# Substitutions at a nanobody interface with S-adenosyl-L-homocysteine hydrolase

The target was S-adenosyl-L-homocysteine hydrolase from Sphingomonadales.

Target sequence: MLSATPAAAQTEVESATQLRRLDMMLMVTSLRCRFGSDNFQAGYEAFKRRHAATLRTAAEQALADMTRRMGRKSAIHAFDRLSTGMANSYGLGHPQLGCAELKQAAEHLLTIDGRPALVAAANSLLDGGDGATLLAQR

Starting nanobody, numbered sequentially along the chain: EVQLVESGGGLVQTGDSLRLSCAASGSSLANVTPAWFRQAPGKQRELVARVLFDGFSLYADFAKVRFTISRDTAKQTVYLQMSSLRPEDTAVYYCAVSQSGQQYWGQGTQVTVSS

The two are predicted to dock like this:
């Protein structure tokens, strides 16, 4: 029996979305930062391994939520487009964090235990990460 | 909603130290992720330091050694301790906090470092 309150269910979906965004942000920025002294591709791969189950569960939850809203076939297509869109949001880099800060963040994420703590870190790292520049006060 | 007021800026000499303060009101600092940014004339605003939810601090390369971000939730104040200041640190320094995807900014405080 699913007896979750609306707030609890919304929190789980919001958490899943933030974890997806974190993974995509780190993947794209690690590729962008691969040259120079702040290359953190090894750190990103370690992050993926460290949190593999949590990240997989988040992706499944996000897909399940979209499936409830639009049916399975449409959800799969929308999920693929959303994933590509989130990856493209960071194609020009993180709007607030340079490669040095991202390297520090990736290494720190290896020390985080549990999904709630990882979500909190994601919220901290994704602020302003929708492609908007810091100079545009919107 | 969070309101921020920076203070502590001024004119200093190369090699000096300076401590910036940012007084927060409207919400507890325990529930936000504070940061400092700076903007020099004609340049884009850039991150100086940010505190993550669990208290871990991220720093720009120019700040890693010379600057320290901290907070005192009892006083509702965020600090930036700056040492070994250089002329290129001359900028308006902004305190910012992020909460639930919203970012709130202070008015800024001018730091000028003479040679």
């Amino acid at each position: 029996m699913l007896s979750a309150t609306p707030a609890a269910a919304q929190t789980e979906v919001e958490s899943a979305t933030q974890l997806r965004r974190l993974d995509m942000m780190l993947m794209v920025t690690s590729l962008r930062c691969r040259f120079g002294s702040d290359n953190f591709q090894a750190g990103y791969e370690a992050f993926k391994r460290r949190h593999a189950a949590t990240l997989r569960t988040a992706a499944e939850q996000a897909l399940a939520d979209m499936t409830r809203r639009m049916g399975r076939k449409s959800a799969i297509h929308a999920f693929d487009r959303l994933s590509t869109g989130m990856a493209n949001s960071y194609g020009l880099g993180h709007p607030q964090l340079g490669c040095a800060e991202l390297k520090q963040a990736a290494e720190h994420l290896l020390t985080i235990d549990g999904r709630p703590a990882l979500v909190a870190a994601a919220n901290s790292l994704l602020d302003g990460g929708d492609g908007a520049t810091l100079l545009a006060q919107r | 909603e969070v309101q921020l007021v920076e203070s502590g800026g001024g004119l200093v000499q190369t090699g000096d130290s300076l401590r910036l303060s940012c007084a927060a009101s409207g919400s507890s600092l325990a529930n936000v992720t504070p940061a400092w940014f700076r903007q020099a004339p004609g340049k884009q605003r850039e991150l100086v330091a940010r505190v993550l939810f669990d208290g871990f601090s991220l720093y720009a390369d120019f700040a890693k050694v010379r600057f320290t971000i901290s907070r005192d939730t009892a006083k509702q104040t965020v600090y930036l301790q700056m040492s070994s200041l250089r002329p290129e640190d001359t900028a308006v320094y902004y305190c910012a906090v992020s909460q639930s995807g919203q970012q709130y900014w202070g008015q800024g405080t001018q730091v000028t470092v003479s040679s």

Each effect reported here rests on the assessment of a predicted complex, so structures and outcomes alike were computed rather than measured.

## CDR2 and the target helices

The L52Q/F56Q/L58N variant, modelled in complex with the target, was seemingly a much weaker binder than the starting design, which remained the current lead. In the binder's CDR2, L52 had rested against target S124 and L125, F56 against target H108, and L58 against target L97, E101, Q104 and A105. With all three changed to polar amides, the binder could not be placed reliably, suggesting that this largely helical surface needed hydrophobic cover.

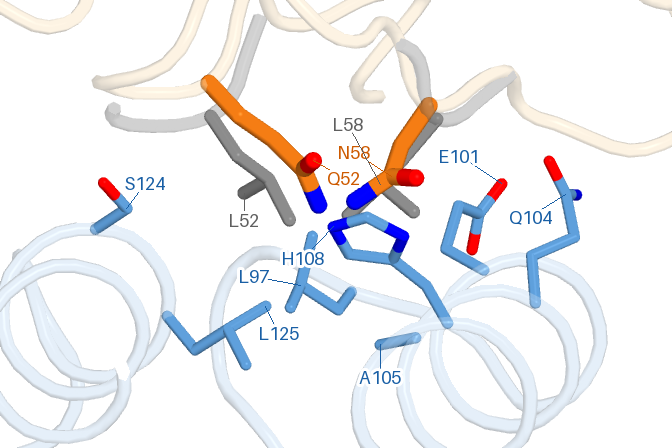
L58N and L52Q laid onto the earlier pose, with old side chains in gray, new ones in orange and target residues, including E101, Q104, S124 and L125, in blue. Only one of the repeated predictions is pictured each time, with dashes for its possible hydrogen bonds; the text counts only contacts that most of the models share.

As for the L52S/S57N/L58M variant, it was predicted to bind far worse than the current lead and was set aside. Binder S57 had only grazed target Q104, so the loss of the two leucines was the likelier cause: serine is small and polar, and methionine is more flexible than leucine. No dependable complex emerged to test that reading.

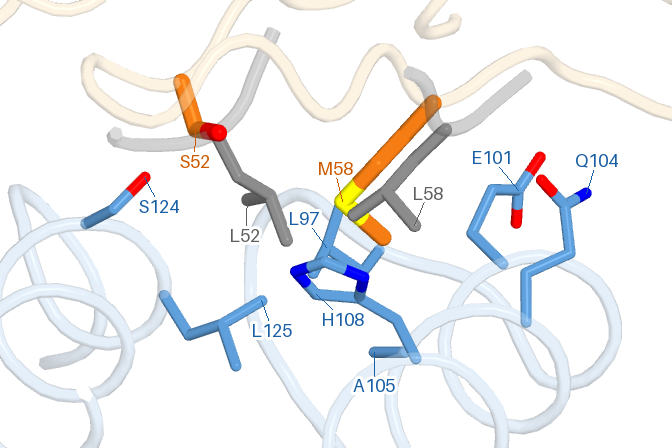
L58M and L52S with target L97, E101, Q104, S124 and L125.

When L29I, F53T and Q99R were made, predicted binding was better, and this variant became the current lead. Binder F53 had lain against target A120 and formed a backbone hydrogen bond to target S124. Threonine gave up the first contact, kept the second and added another hydrogen bond to S124, as its hydroxyl allows. Binder R99 newly brushed target D127, while position 29 made no consistent contact before or after. The added bond plausibly helped, although no substitution was isolated.

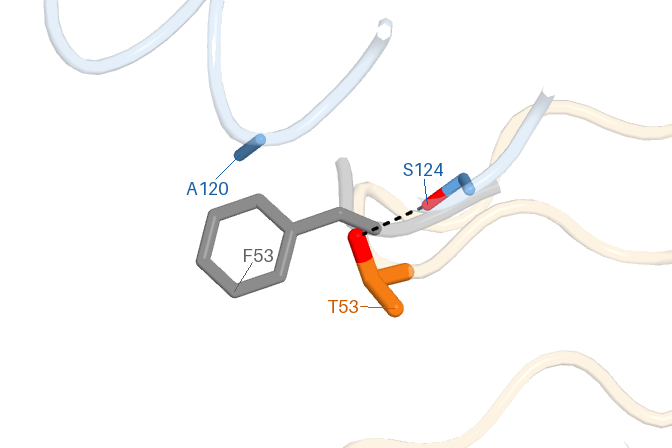
F53T with target A120 and S124.

## CDR1 and CDR2

V32Y strengthened predicted binding and was carried into the current lead. Neither valine nor tyrosine at this CDR1 position touched the target consistently. Elsewhere, binder R50 gained packing against target L97, and binder S100 a backbone hydrogen bond to target D127. The benefit therefore seemed indirect, perhaps because the larger ring adjusted the neighbouring loops.

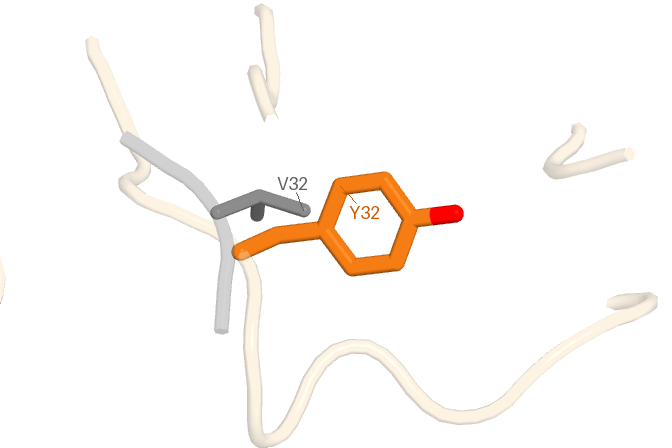
V32Y, with no target residue near enough to be drawn.

With L52W, F56G and Y59K included, the binder was expected to fall far short of the current lead, and none was kept. Tryptophan added bulk where leucine had fitted against target S124 and L125, and glycine removed the ring that had met target H108. Binder Y59 had bonded to target Q104 through its backbone, which lysine could in principle also do. The variant had no well-defined placement, so crowding and lost packing remained conjectures.

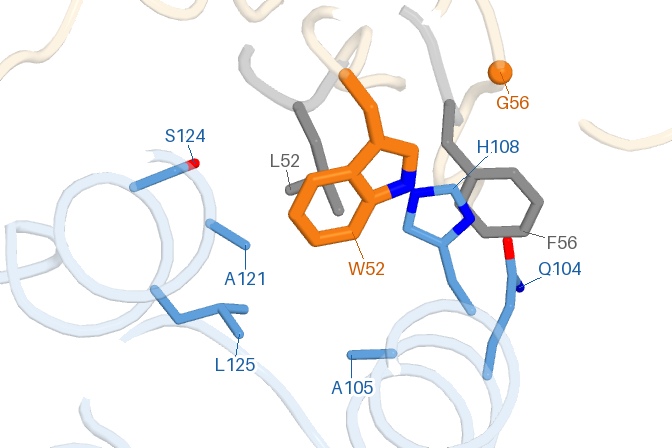
L52W and F56G with target H108, S124 and L125.

The T53V/L58A/Y59I variant, modelled with the target, appeared to be a much weaker binder than the current lead and was dropped. In that lead, binder T53 hydrogen-bonded to the backbone of target A120, and valine has no hydroxyl to offer. Alanine removed most of the side chain that had covered target E101, Q104 and A105, next to the backbone bond from binder Y59 to target Q104. The new complex was too uncertain to show which change mattered.

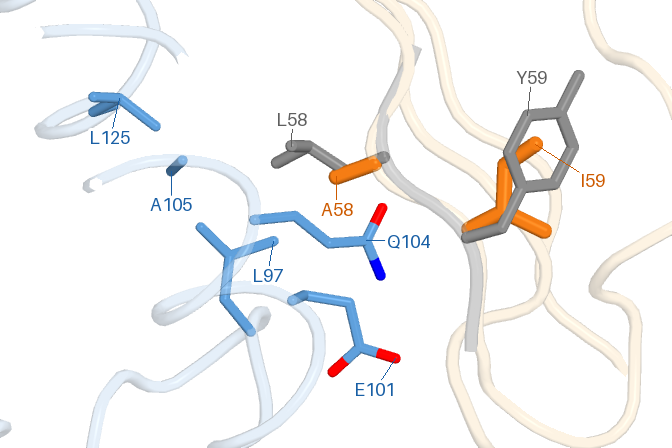
L58A and Y59I with target E101, Q104 and A105.

For the R50S/L52F/D54E variant, the prediction was far poorer binding, and the current lead stood. Binder R50 had hydrogen-bonded to target Q96 and the backbone of target D127 while lying against target L97, a span beyond the reach of serine. The other substitutions kept their chemical class but enlarged the side chains facing target S124, L125 and H108. Either lost reach or poor fit might explain why no reliable binding geometry was found.

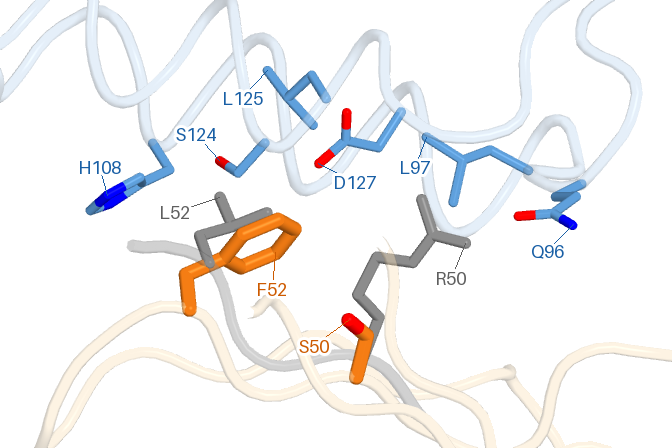
L52F and R50S laid onto the earlier pose, with target Q96, L97, S124, L125 and D127.

## CDR3 near target D127

Once P34A, S100H and Q102V were made, binding was predicted to be better, and all three entered the current lead. Binder position 100 exchanged a backbone hydrogen bond to target D127 for a glancing contact, V102 just reached target Q137, and position 34 still had no lasting contact. Binder R50 also gained a hydrogen bond to the backbone of target S124. The contacts of the substituted residues did not explain the improvement, which may have come from a small adjustment around R50.

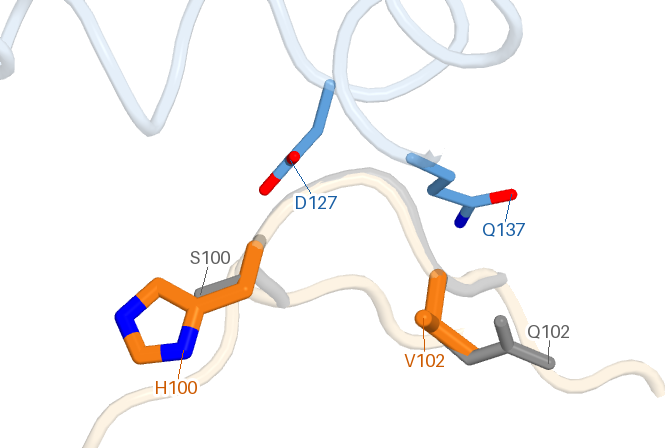
S100H and Q102V with target D127 and Q137.

## CDR2 near target H108 and Q104

R50G, D54Y and F56E together greatly weakened predicted binding relative to the current lead and were not retained. Glycine removed the arginine that had linked target Q96, L97, S124 and D127. Both binder partners of target H108 also changed, the small hydrogen-bonding acid becoming a bulky ring and the hydrophobic ring becoming an acid. The binder's position was left unresolved, and the effects could not be separated.

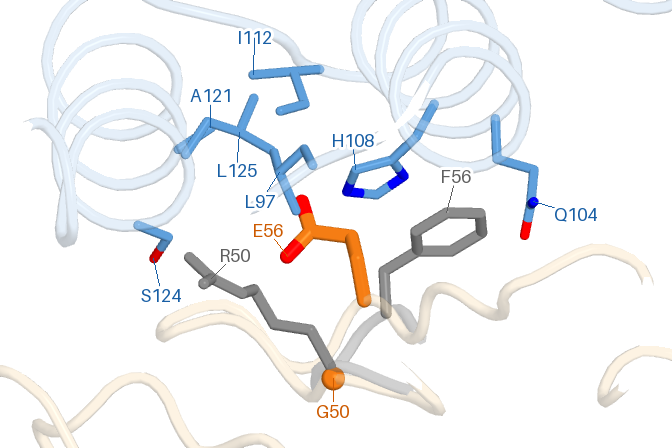
R50G and F56E laid onto the earlier pose, with target L97, H108, S124 and L125.

With D54A alone, the binder was expected to underperform the current lead by a wide margin, so aspartate stayed. The hydrogen bond to target H108 disappeared, and binder A54 and F56 both gained packing against target A121. Farther away, binder F37 lost contact with target Q96, and binder R50 lost its bonds to the backbone of target S124 and D127. The aspartate–histidine pairing thus appeared to help align the wider interface, a role that extra nonpolar contact did not replace.

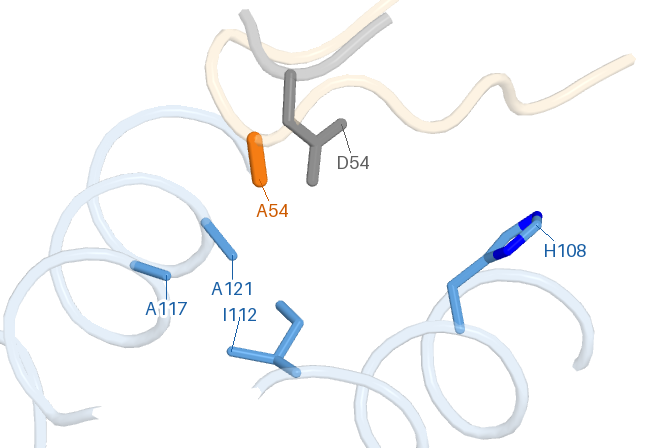
D54A with target H108, I112, A117 and A121.

Modelled in complex with the target, the N31D/L58I/H100G variant seemed a weaker binder than the current lead and was not adopted. Binder I58 met target E101, Q104 and A105 as leucine had, and position 31 still made no steady contact. Binder G100 restored a backbone hydrogen bond to target D127, but binder R50 lost its bond to the backbone of target S124. That loss, isoleucine's different branching or glycine's flexibility could each have contributed.

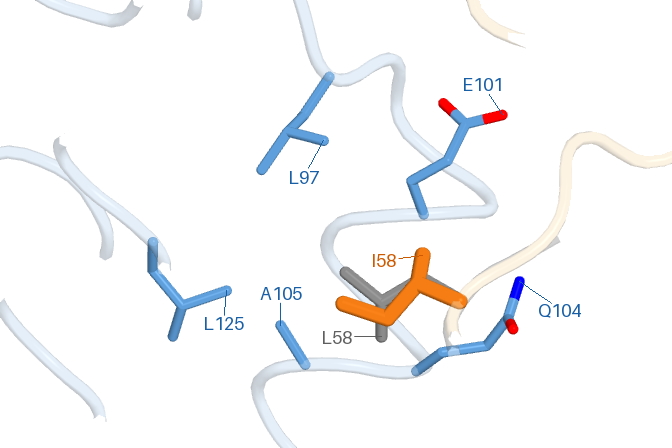
L58I with target L97, E101, Q104 and A105.

## CDR3 near target Q96 and L134

In the case of S98I/R99F/Q103I, the variant was predicted to bind much worse, leaving the current lead in place. Binder positions 98 and 99 kept their respective close and marginal contacts with target D127. Binder position 103 traded a hydrogen bond to target Q96 for packing against target L134, and binder F37 also lost Q96. Hydrophobic side chains probably suited this amide and carboxylate poorly, since they can cover polar groups without supplying bonding partners.

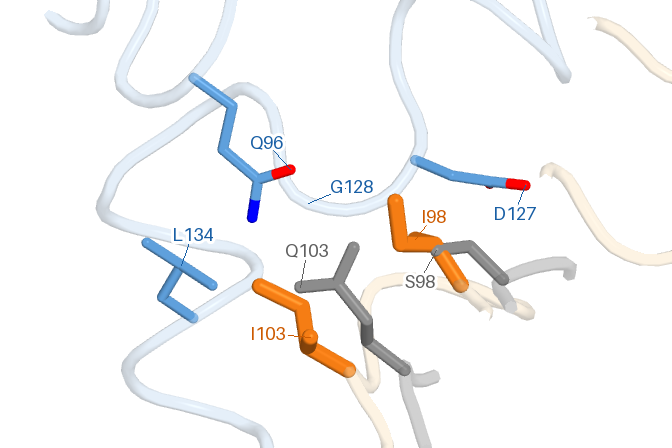
Q103I and S98I with target Q96, D127 and L134.

## CDR2 between target L125 and H108

When L52T was made, computed binding was far poorer than that of the current lead, and leucine was kept. Threonine still met target S124 but no longer reached target L125. New packing of binder F56 against target Q104 and a backbone hydrogen bond from binder H100 to target D127 did not compensate. This single substitution pointed to the leucine–leucine contact as important, consistent with the earlier combinations that placed polar or larger aromatic residues here.

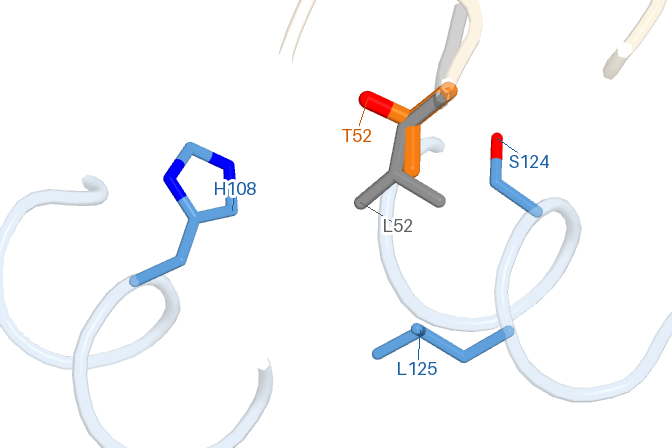
L52T with target H108, S124 and L125.

T53A, F56N and L58T sharply weakened predicted binding, and the current lead was unchanged. Alanine removed the hydroxyl available to target S124, while smaller polar residues replaced the hydrophobic cover over target H108, E101, Q104 and A105. No trustworthy pose was obtained, but the result again suggested a need for nonpolar bulk on this face of CDR2.

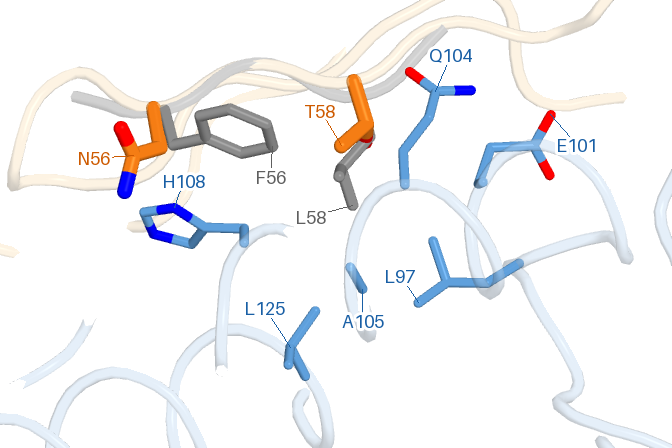
L58T and F56N laid onto the earlier pose, with target E101, Q104, A105 and H108.

Carrying D54E, F56R and S57Y, the binder was expected to trail the current lead badly, and the variant was discarded. Glutamate lengthened the acid that had bonded to target H108, and arginine put a positive charge where phenylalanine had lain against that histidine. Tyrosine enlarged a residue that had scarcely reached target Q104. Disruption around H108 was a reasonable inference, although the new contacts could not be established.

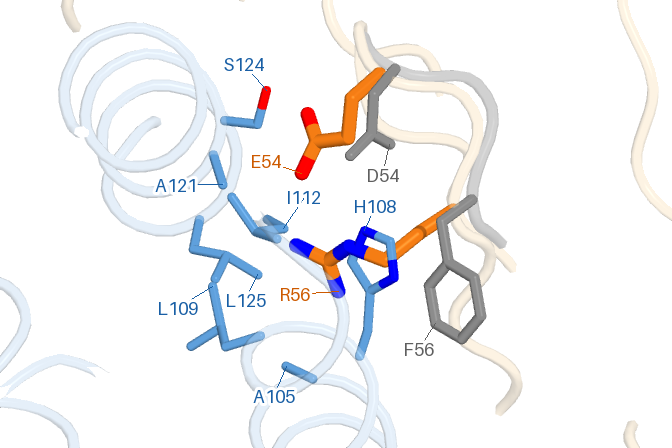
F56R and D54E laid onto the earlier pose, with target A105, H108, I112 and A121.

## CDR3 between target Q96 and D127

The F56L/S98Q/H100N variant, as modelled, was seemingly a far weaker binder than the current lead and was not taken forward. Binder L56 kept contact with target H108 and added A105. Binder position 98 switched from packing against target D127 to packing and hydrogen bonding with target Q96, and binder N100 made a backbone bond to D127, which histidine had only brushed.

The whole binder also shifted. Its R50 gained further contacts with target Q96 and a salt bridge to target E101 but lost the backbone of target S124 and D127, and its F37 parted from Q96. The added contacts apparently counted for less than the original alignment.

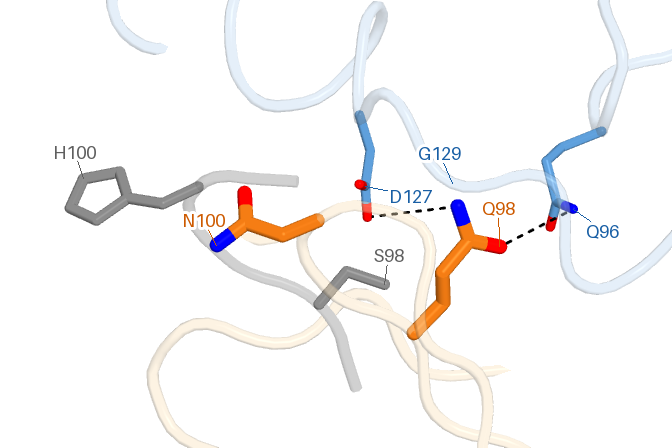
S98Q and H100N with target Q96, D127 and G129.

## The interface as a whole

The best design overall combined L29I, V32Y, P34A, F53T, Q99R, S100H and Q102V. It was predicted to bind far better than the starting nanobody, with a confidently modelled interface.

Final sequence: EVQLVESGGGLVQTGDSLRLSCAASGSSIANYTAAWFRQAPGKQRELVARVLTDGFSLYADFAKVRFTISRDTAKQTVYLQMSSLRPEDTAVYYCAVSRHGVQYWGQGTQVTVSS

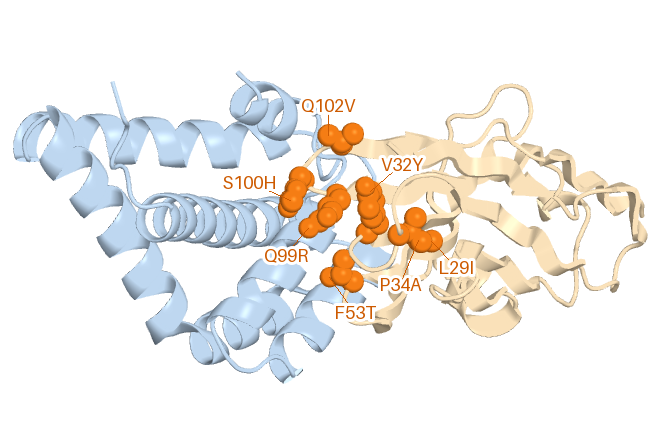
The whole final complex, with the target in pale blue, the binder in pale orange and side chains that differ from the start as orange spheres.

The predictions favored an interface carried by the binder's CDR2, with hydrophobic side chains on the target helices: L52 against target S124 and L125, F56 against target H108, and L58 against target E101, Q104 and A105. Around these they favored polar binder residues of suitable reach, namely a short acid at 54 for target H108, a small hydroxyl at 53 for target S124, and arginine at 50 to link target Q96 with the backbone of S124 and D127. Single substitutions supported L52 and D54, whereas the other preferences were inferred from combinations.

Outside CDR2, the favored binder kept polar S98 and Q103 facing target D127 and Q96, and framework F37 and L47 against target Q96 and E101. Tyrosine at binder position 32 improved predicted binding without steady contact of its own, so positions outside the contact surface also merited attention. The predictions argued against shrinking, enlarging or adding polarity to the CDR2 leucines, replacing the aspartate and phenylalanine beside target H108, making the CDR3 contacts hydrophobic, or accepting new contacts at the cost of the bonds from binder R50 to the target backbone.